Designing a helical minibinder for an FAD-dependent oxidoreductase

The site on this FAD-dependent oxidoreductase posed a problem of mixed chemistry. Valine, isoleucine and tyrosine side chains lay among charged and amide groups, spread over helices and loops. A binder had to cover the greasy patches without stranding polar groups that would otherwise be in water.

Target sequence: MKRAKIKTLKQTAKNGLFSLVFENEDYSEFEKFILKFRDEADAVKDLNIILSYIEQMINGAGFLERYFRPEGKMKDNVCALPVVSGKLRLYCLRLSDSVLIAGGGGRKNTKTYDEDTNLNGYVISLQKLESLIQVEVKKGNIVIESGMIEGADDKIFEL

Starting binder sequence: DDDDDDDDDDEEEKRIRKAFLRDQLKYLMEMLEQDGNTDDVKEQVERFVRFFELLLDNGNEEAYIVLLIFLRLIKRFIQ

Structure prediction before any mutation:
């Protein structure tokens, strides 16, 4: 298991964007995704589209379920943003219409086993995170309201 | 088995992108109607234009019809 904390990336009056910072790392998973692909000519257009999707949602109506492609077993809120060329995939956890945790991502399956394994790992990590958060919500230790995850700032999640 | 996944994924993603674009236009119309021509509305229009330009530059044909509706909204907004 790896230990992670939730990091606030952006907060508007209505919505909040978060990501995971794993122990011994400086950047969150979303920041690592950006840094990895911003200088790759064959992926940067997909990256810019993903960033613009998030910018529209956080400054607008929010992270509505219909804006995402469902992932996993369909009974959880782990999802992906639809991309144009299909080269990149960013996995997210929708905790509400106003709260999105941007997980990790990478190149969509292009016949490399290592990339497919990494993508499945992002989904599993977000599924575990959702389960742990819901336990804390039921206990009253975490409150998900508007664009905030109250009580999560100091929480360490074992994923 | 082989060729189903790519075509279905593309069409589903197109539908999601098209719905997203239409919802963003609806949101802009509601903001303008409720708040009027504020700096916040102007910023949201600029963000939508940037997003839309990225889709058109990347060859997203489903955006064309939504562009026509958006241009009609902008025309009313500027007048």

All structures and outcomes here came from computational prediction, and none was tested experimentally.

In the starting design, the binder's first helix ran past target Y53, Y67, R69 and the P82–V84 loop, while its second lay along the target from K45 to N59. Each step mutated the binder and was compared with the reference, the best design up to that point.

Step 1. I16Q/Q44E changed binder I16, which lay against target Y67, R69 and P82, and Q44, which touched target N59. The predicted effect was strongly negative. Q16 kept target P82 and hydrogen-bonded to the F68 backbone but lost Y67 and R69, while E44 only grazed N59. Lost hydrophobic packing or the added charge could have been responsible.

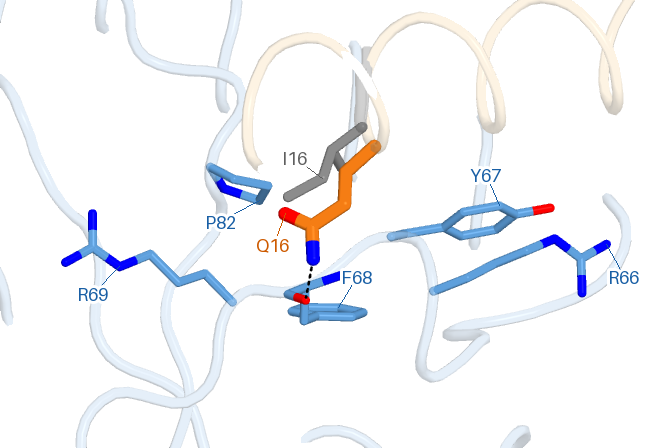
I16Q is shown beside target Y67, F68, R69 and P82, with the old side chain gray, the new one orange and target residues blue. Throughout, dashed lines are the polar contacts of just the one model drawn; a bond that most other predictions lack is treated as absent in the text.

Step 2. E12L/R17Y replaced binder E12, which brushed target P70, and R17, which contacted target Y53, P82 and V84 and hydrogen-bonded to the V83 backbone. The predicted effect was positive, and this became the reference. L12 rested on target R69, while Y17 kept arginine's packing partners and hydrogen-bonded to the P82 backbone. Binder E13 and K14 also reached target V84, though R47 and N60 lost contacts. Removing charge near a greasy loop may have helped, but neither mutation could be credited alone.

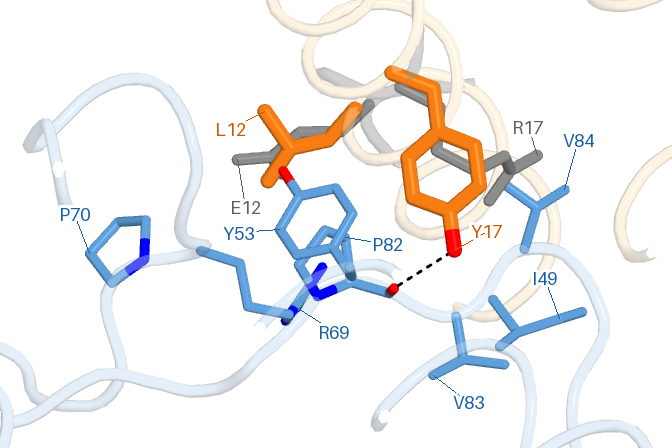
E12L and R17Y are shown with target Y53, R69, P70, P82 and V84.

Step 3. R50Y put an aromatic ring in place of a binder arginine that scarcely reached target S52. The predicted effect was neutral, so the reference stayed. Y50 settled against that serine, and binder Q44 gained a hydrogen bond to the target N59 backbone. A small polar residue probably offered the ring little surface to bury.

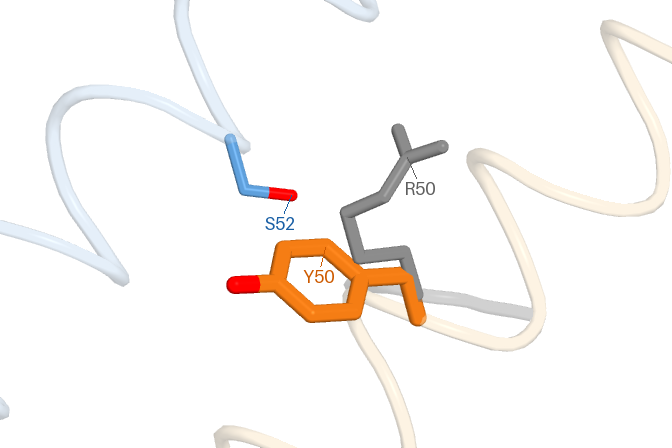
R50Y is shown next to target S52.

Step 4. Y27L altered the binder tyrosine covering target G60 and A61. The prediction was essentially unchanged, and tyrosine was kept. L27 only skimmed target G60, while binder D57 gained a salt bridge to target K45. Either the ring had contributed little or the salt bridge offset its loss.

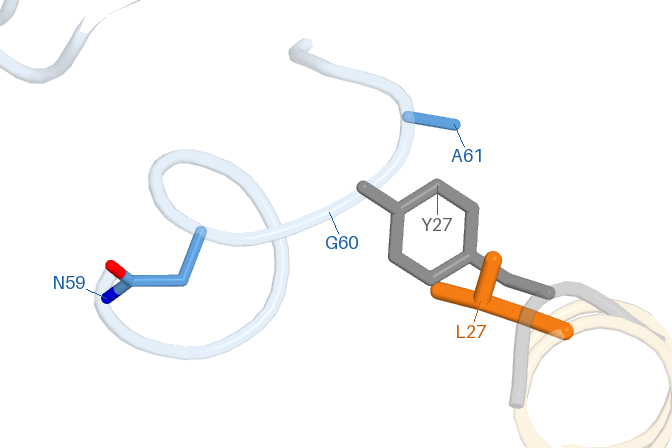
Y27L is shown with target N59, G60 and A61.

Step 5. Q44N shortened a binder side chain that, in this reference, lightly touched target Q56, N59 and G60. It made no appreciable predicted difference and was not adopted. N44 still grazed target N59. Elsewhere, binder Y17 and R47 gained packing, and Y27 lost target A61. At this edge, either amide seemed adequate.

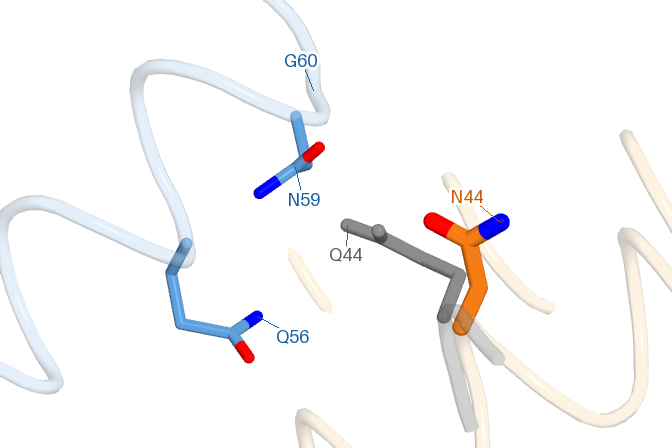
Q44N is shown near target Q56, N59 and G60.

Step 6. F48Y added a hydroxyl to a binder ring in faint contact with target Q56. Again the predicted effect was neutral, leaving the reference in place. Y48 was just as marginal, and its hydroxyl apparently found no partner on the target. A new salt bridge from binder E13 to target K108 brought no net gain.

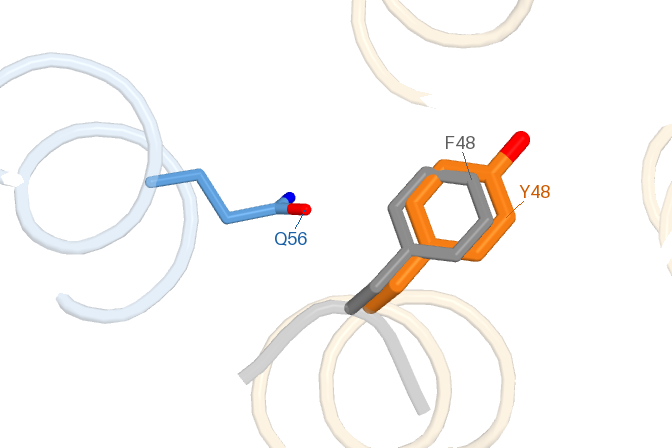
F48Y is shown beside target Q56.

Step 7. E13I/D23Y replaced two binder acids. E13 had formed a salt bridge with target R69 and touched P82 and V84, while D23 had paired with target R66 and both hydrogen-bonded to and leaned on Y67. The predicted effect was severely negative. The model could no longer place the binder with confidence, so no new contacts could be read. The acids plausibly fixed the first helix against the target's arginines, although their separate importance remained unknown.

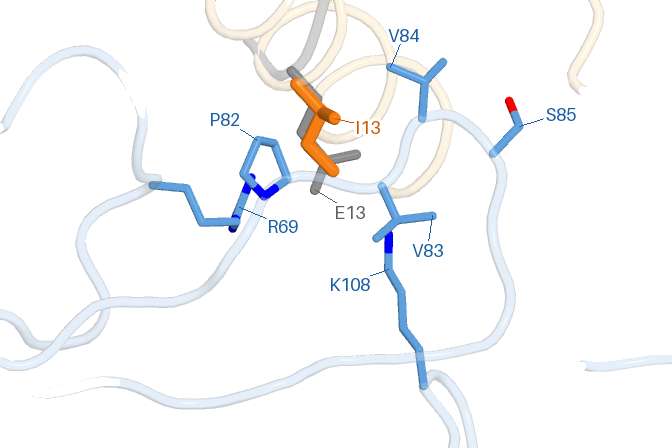
E13I is shown with the variant laid onto the earlier design's pose, near target R69, P82, V83 and V84.

Step 8. L12V/D57E changed binder L12, which rested on target R69, and D57, which just reached target K45. The pair had a negligible predicted effect and was left behind. V12 and E57 touched those partners only lightly, while binder N60 and E62 gained contacts with target V84. Both positions seemed tolerant of conservative changes.

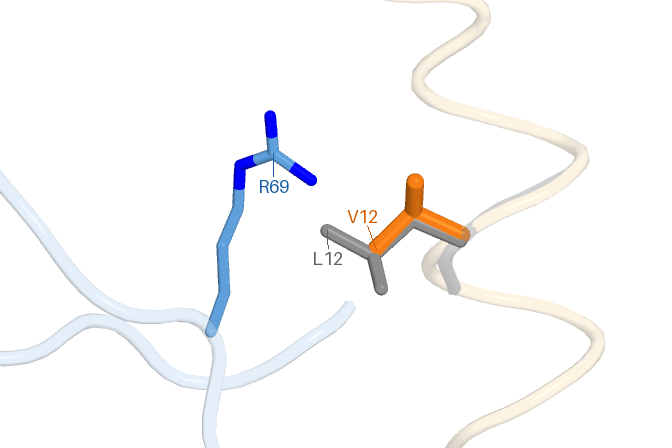
L12V is shown next to target R69.

Step 9. I16M/R47Q exchanged binder I16, set against target Y67, R69 and P82, and R47, which lay on target N59. Together they had a negative predicted effect. M16 kept isoleucine's partners and added target F68, but Q47 made only glancing contacts with target S52, E55, Q56 and N59. New hydrogen bonds from binder E13 to the target's valine loop did not compensate. Methionine's flexibility or the loss of arginine's reach might have explained the decline.

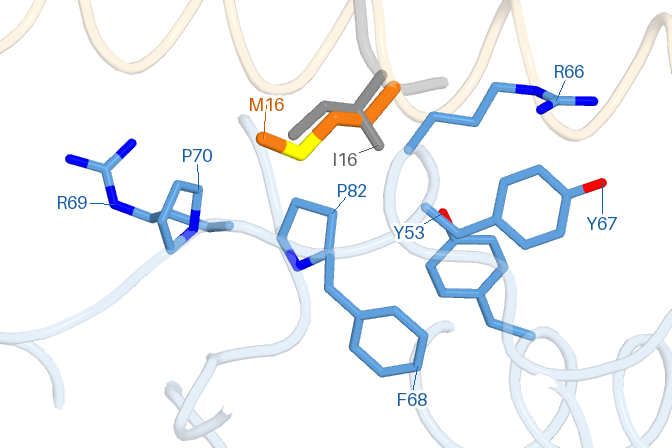
I16M is shown among target Y67, F68, R69 and P82.

Step 10. Y17L replaced the binder tyrosine that contacted target Y53, P82 and V84 and hydrogen-bonded to the P82 backbone. The predicted effect was strongly positive, making this the reference, with L12 carried along. L17 gave up the hydrogen bond and sat against target V83 and V84, while binder R47 regained target E55. A compact aliphatic side chain probably fitted the valines better than a bulky ring, with no polar group to accommodate.

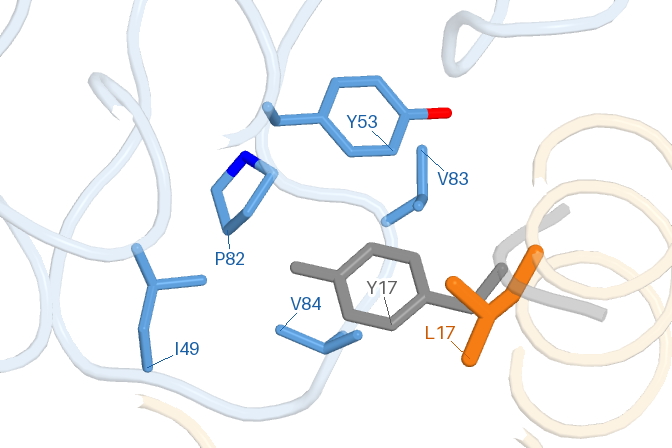
Y17L is shown with target Y53, P82, V83 and V84.

Step 11. E13D/L54Q altered binder E13, now salt-bridged to target R69 and lying along V83 and V84, and L54, which covered target N48 and I49. The predicted effect came out negative. D13 kept the salt bridge and hydrogen-bonded to the target V83 backbone but left V84. Q54 hydrogen-bonded to target S52 and lost I49. Both mutations traded nonpolar contact for polar bonds, and either trade may have been costly.

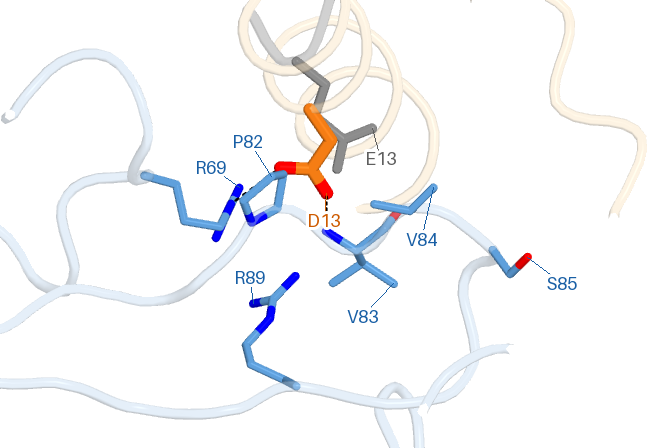
E13D is shown near target R69, P82, V83 and V84.

Step 12. E13D/L17Y changed both binder residues lying on target V83 and V84, including the acid paired with R69. This combination had a negative predicted effect. D13 preserved the salt bridge, and Y17 returned to target Y53, P82 and V84, with both residues hydrogen-bonding to the loop backbone. Even extra salt bridges, from binder D9 and R47 to target K108 and E55 respectively, did not rescue it. Given step 10, losing leucine was a likely contributor.

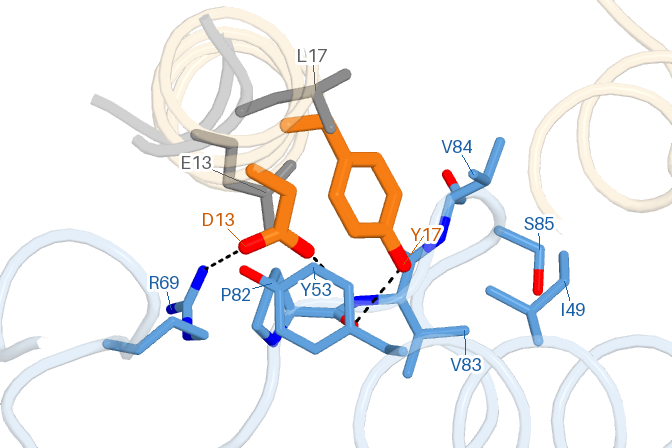
E13D and L17Y are shown with target Y53, R69, P82, V83 and V84.

Step 13. F20M/R47Q replaced binder F20, nestled among target Y53, Q56, M57 and Y67, and R47, which rested on target E55 and N59. Their joint predicted effect was negative. M20 lost target M57, and binder L55 lost target I49, although Q47 hydrogen-bonded to target E55, Q56 and N59. A ring may have filled the tyrosine-lined hollow better, but R47Q also featured in the setback of step 9 and could have been the cause.

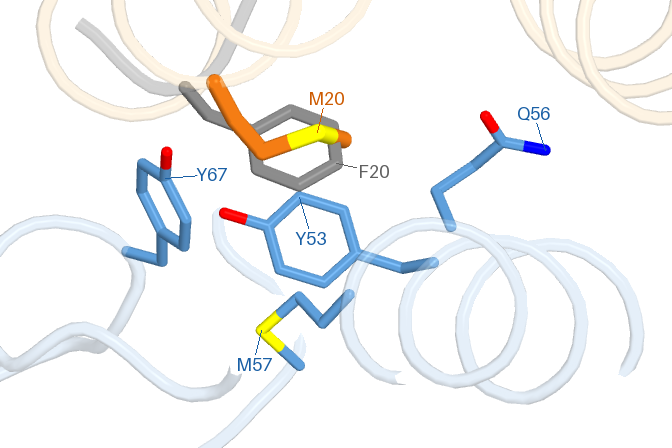
F20M is shown among target Y53, Q56, M57 and Y67.

Step 14. Q44L made a hydrophobic residue of the binder glutamine that skimmed target Q56, N59 and G60. The predicted effect was large and negative. L44 found no lasting partner, binder Y27 lost target A61, and binder E13 gained a salt bridge to target R89. Since asparagine had been tolerated, this edge may have preferred an amide, but the contacts did not explain so large a drop.

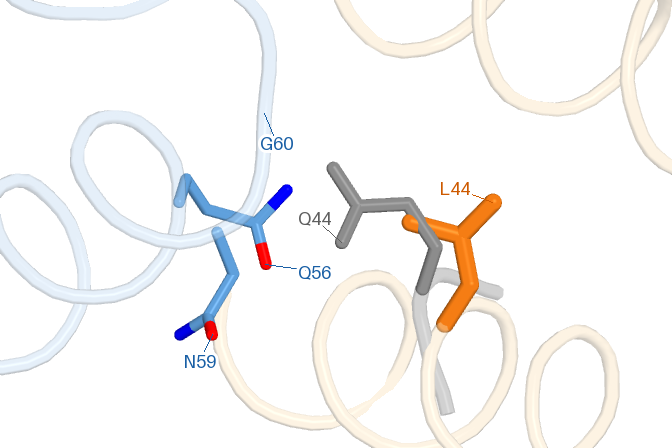
Q44L is shown near target Q56, N59 and G60.

Step 15. N58A trimmed a binder asparagine that lay against target K45 and I49 and hydrogen-bonded to D46. For this mutation the predicted effect was negative. A58 hardly reached target K45 or I49 and could not form the side-chain hydrogen bond. Asparagine probably mattered by supplying both packing and a polar partner.

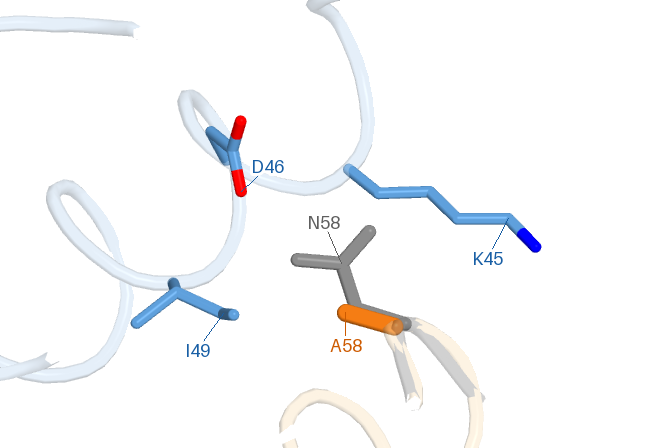
N58A is shown with target K45, D46 and I49.

Step 16. R47G removed the binder side chain that stretched across target E55 and N59. The model predicted a negative effect. G47 made only a backbone hydrogen bond to target Q56, which binder Q24 also engaged, while binder L17 lost target V84 and L54 lost target I49. Arginine's reach and charge may have been useful, though glycine could also have loosened the helix.

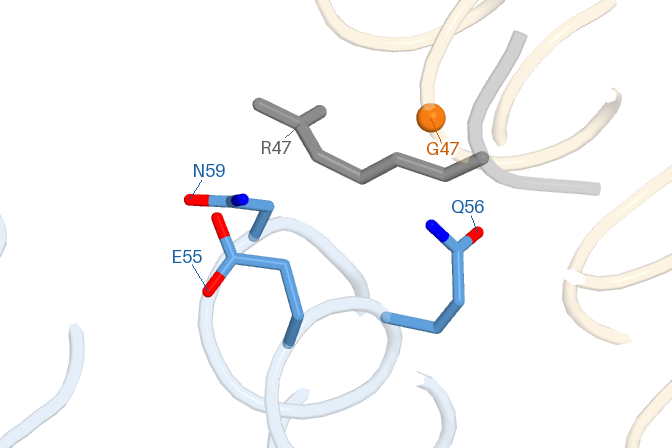
R47G is shown beside target E55, Q56 and N59.

Step 17. D9E/L17Y lengthened binder D9, at the fringe of target R69, and replaced L17 on target V83 and V84. The predicted effect was sharply negative. E9 formed salt bridges with target R69 and R89, and Y17 resumed its contacts with target Y53, P82 and V84. The reversal of step 10 was the likelier culprit, though this pair alone could not establish that.

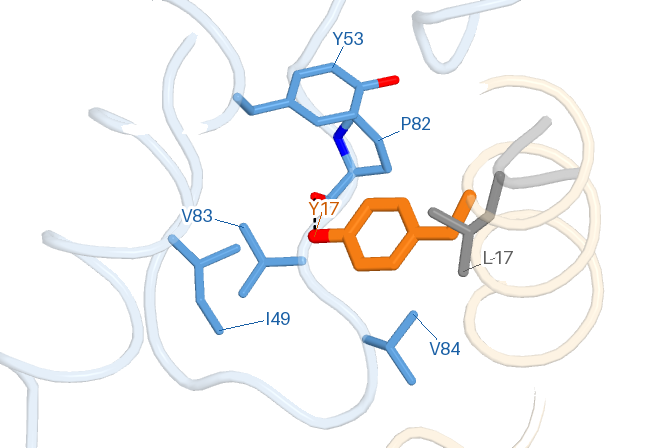
L17Y is shown with target Y53, P82, V83 and V84.

Step 18. D9E alone extended the binder aspartate that brushed target R69. The predicted effect was neutral, and the reference held. E9 formed a salt bridge with that arginine, perhaps too exposed to water to add much. This pointed to L17Y as the main cause of the loss in step 17.

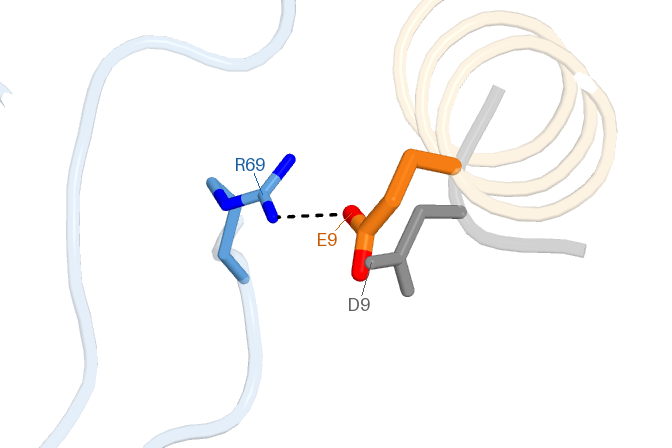
D9E is shown next to target R69.

The best design overall came from step 10 and differed from the start by E12L/R17L. It was predicted to be far better than the starting design, with a confidently modelled interface.

Final binder sequence: DDDDDDDDDDELEKRILKAFLRDQLKYLMEMLEQDGNTDDVKEQVERFVRFFELLLDNGNEEAYIVLLIFLRLIKRFIQ

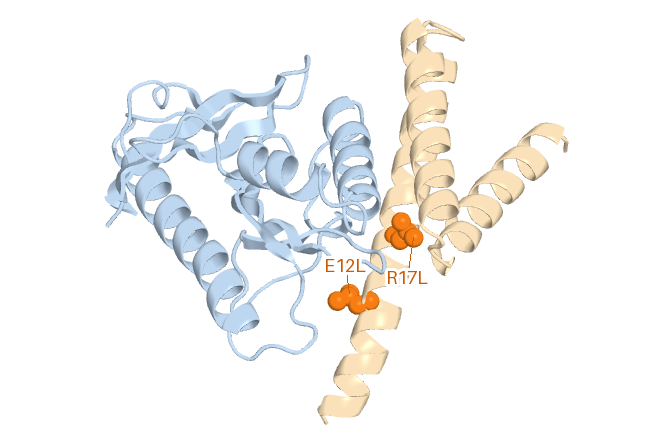
The final complex is shown with the target pale blue, the binder pale orange and the side chains that differ from the start as orange spheres.

The predictions favored a hydrophobic center flanked by matched polar groups. The clearest preference was for leucine at binder position 17, against target V83 and V84. Binder I16 lay on target Y67, R69 and V83, F20 among Y53, Q56, M57 and Y67, and L54 on N48 and I49. These three were changed only alongside other mutations, so the case for keeping them was less direct. Binder F51, on target Y53 and Q56, and L55, on target I49 and V84, completed the center but were never varied.

Around it, the predictions favored acids at binder 13 and 23 facing target R69 and R66, on the evidence of paired mutations. They also favored arginine at binder 47 across target E55 and N59, asparagine at 58 beside target D46, and an amide at 44. Binder positions 9, 12, 27, 48, 50 and 57 tolerated the replacements tried. The choices to avoid were tyrosine or arginine at 17, leucine at 44, glycine at 47, alanine at 58 and the loss of both acids together. Extra hydrogen bonds and salt bridges were an unreliable guide, appearing in several designs predicted to be no better, or worse.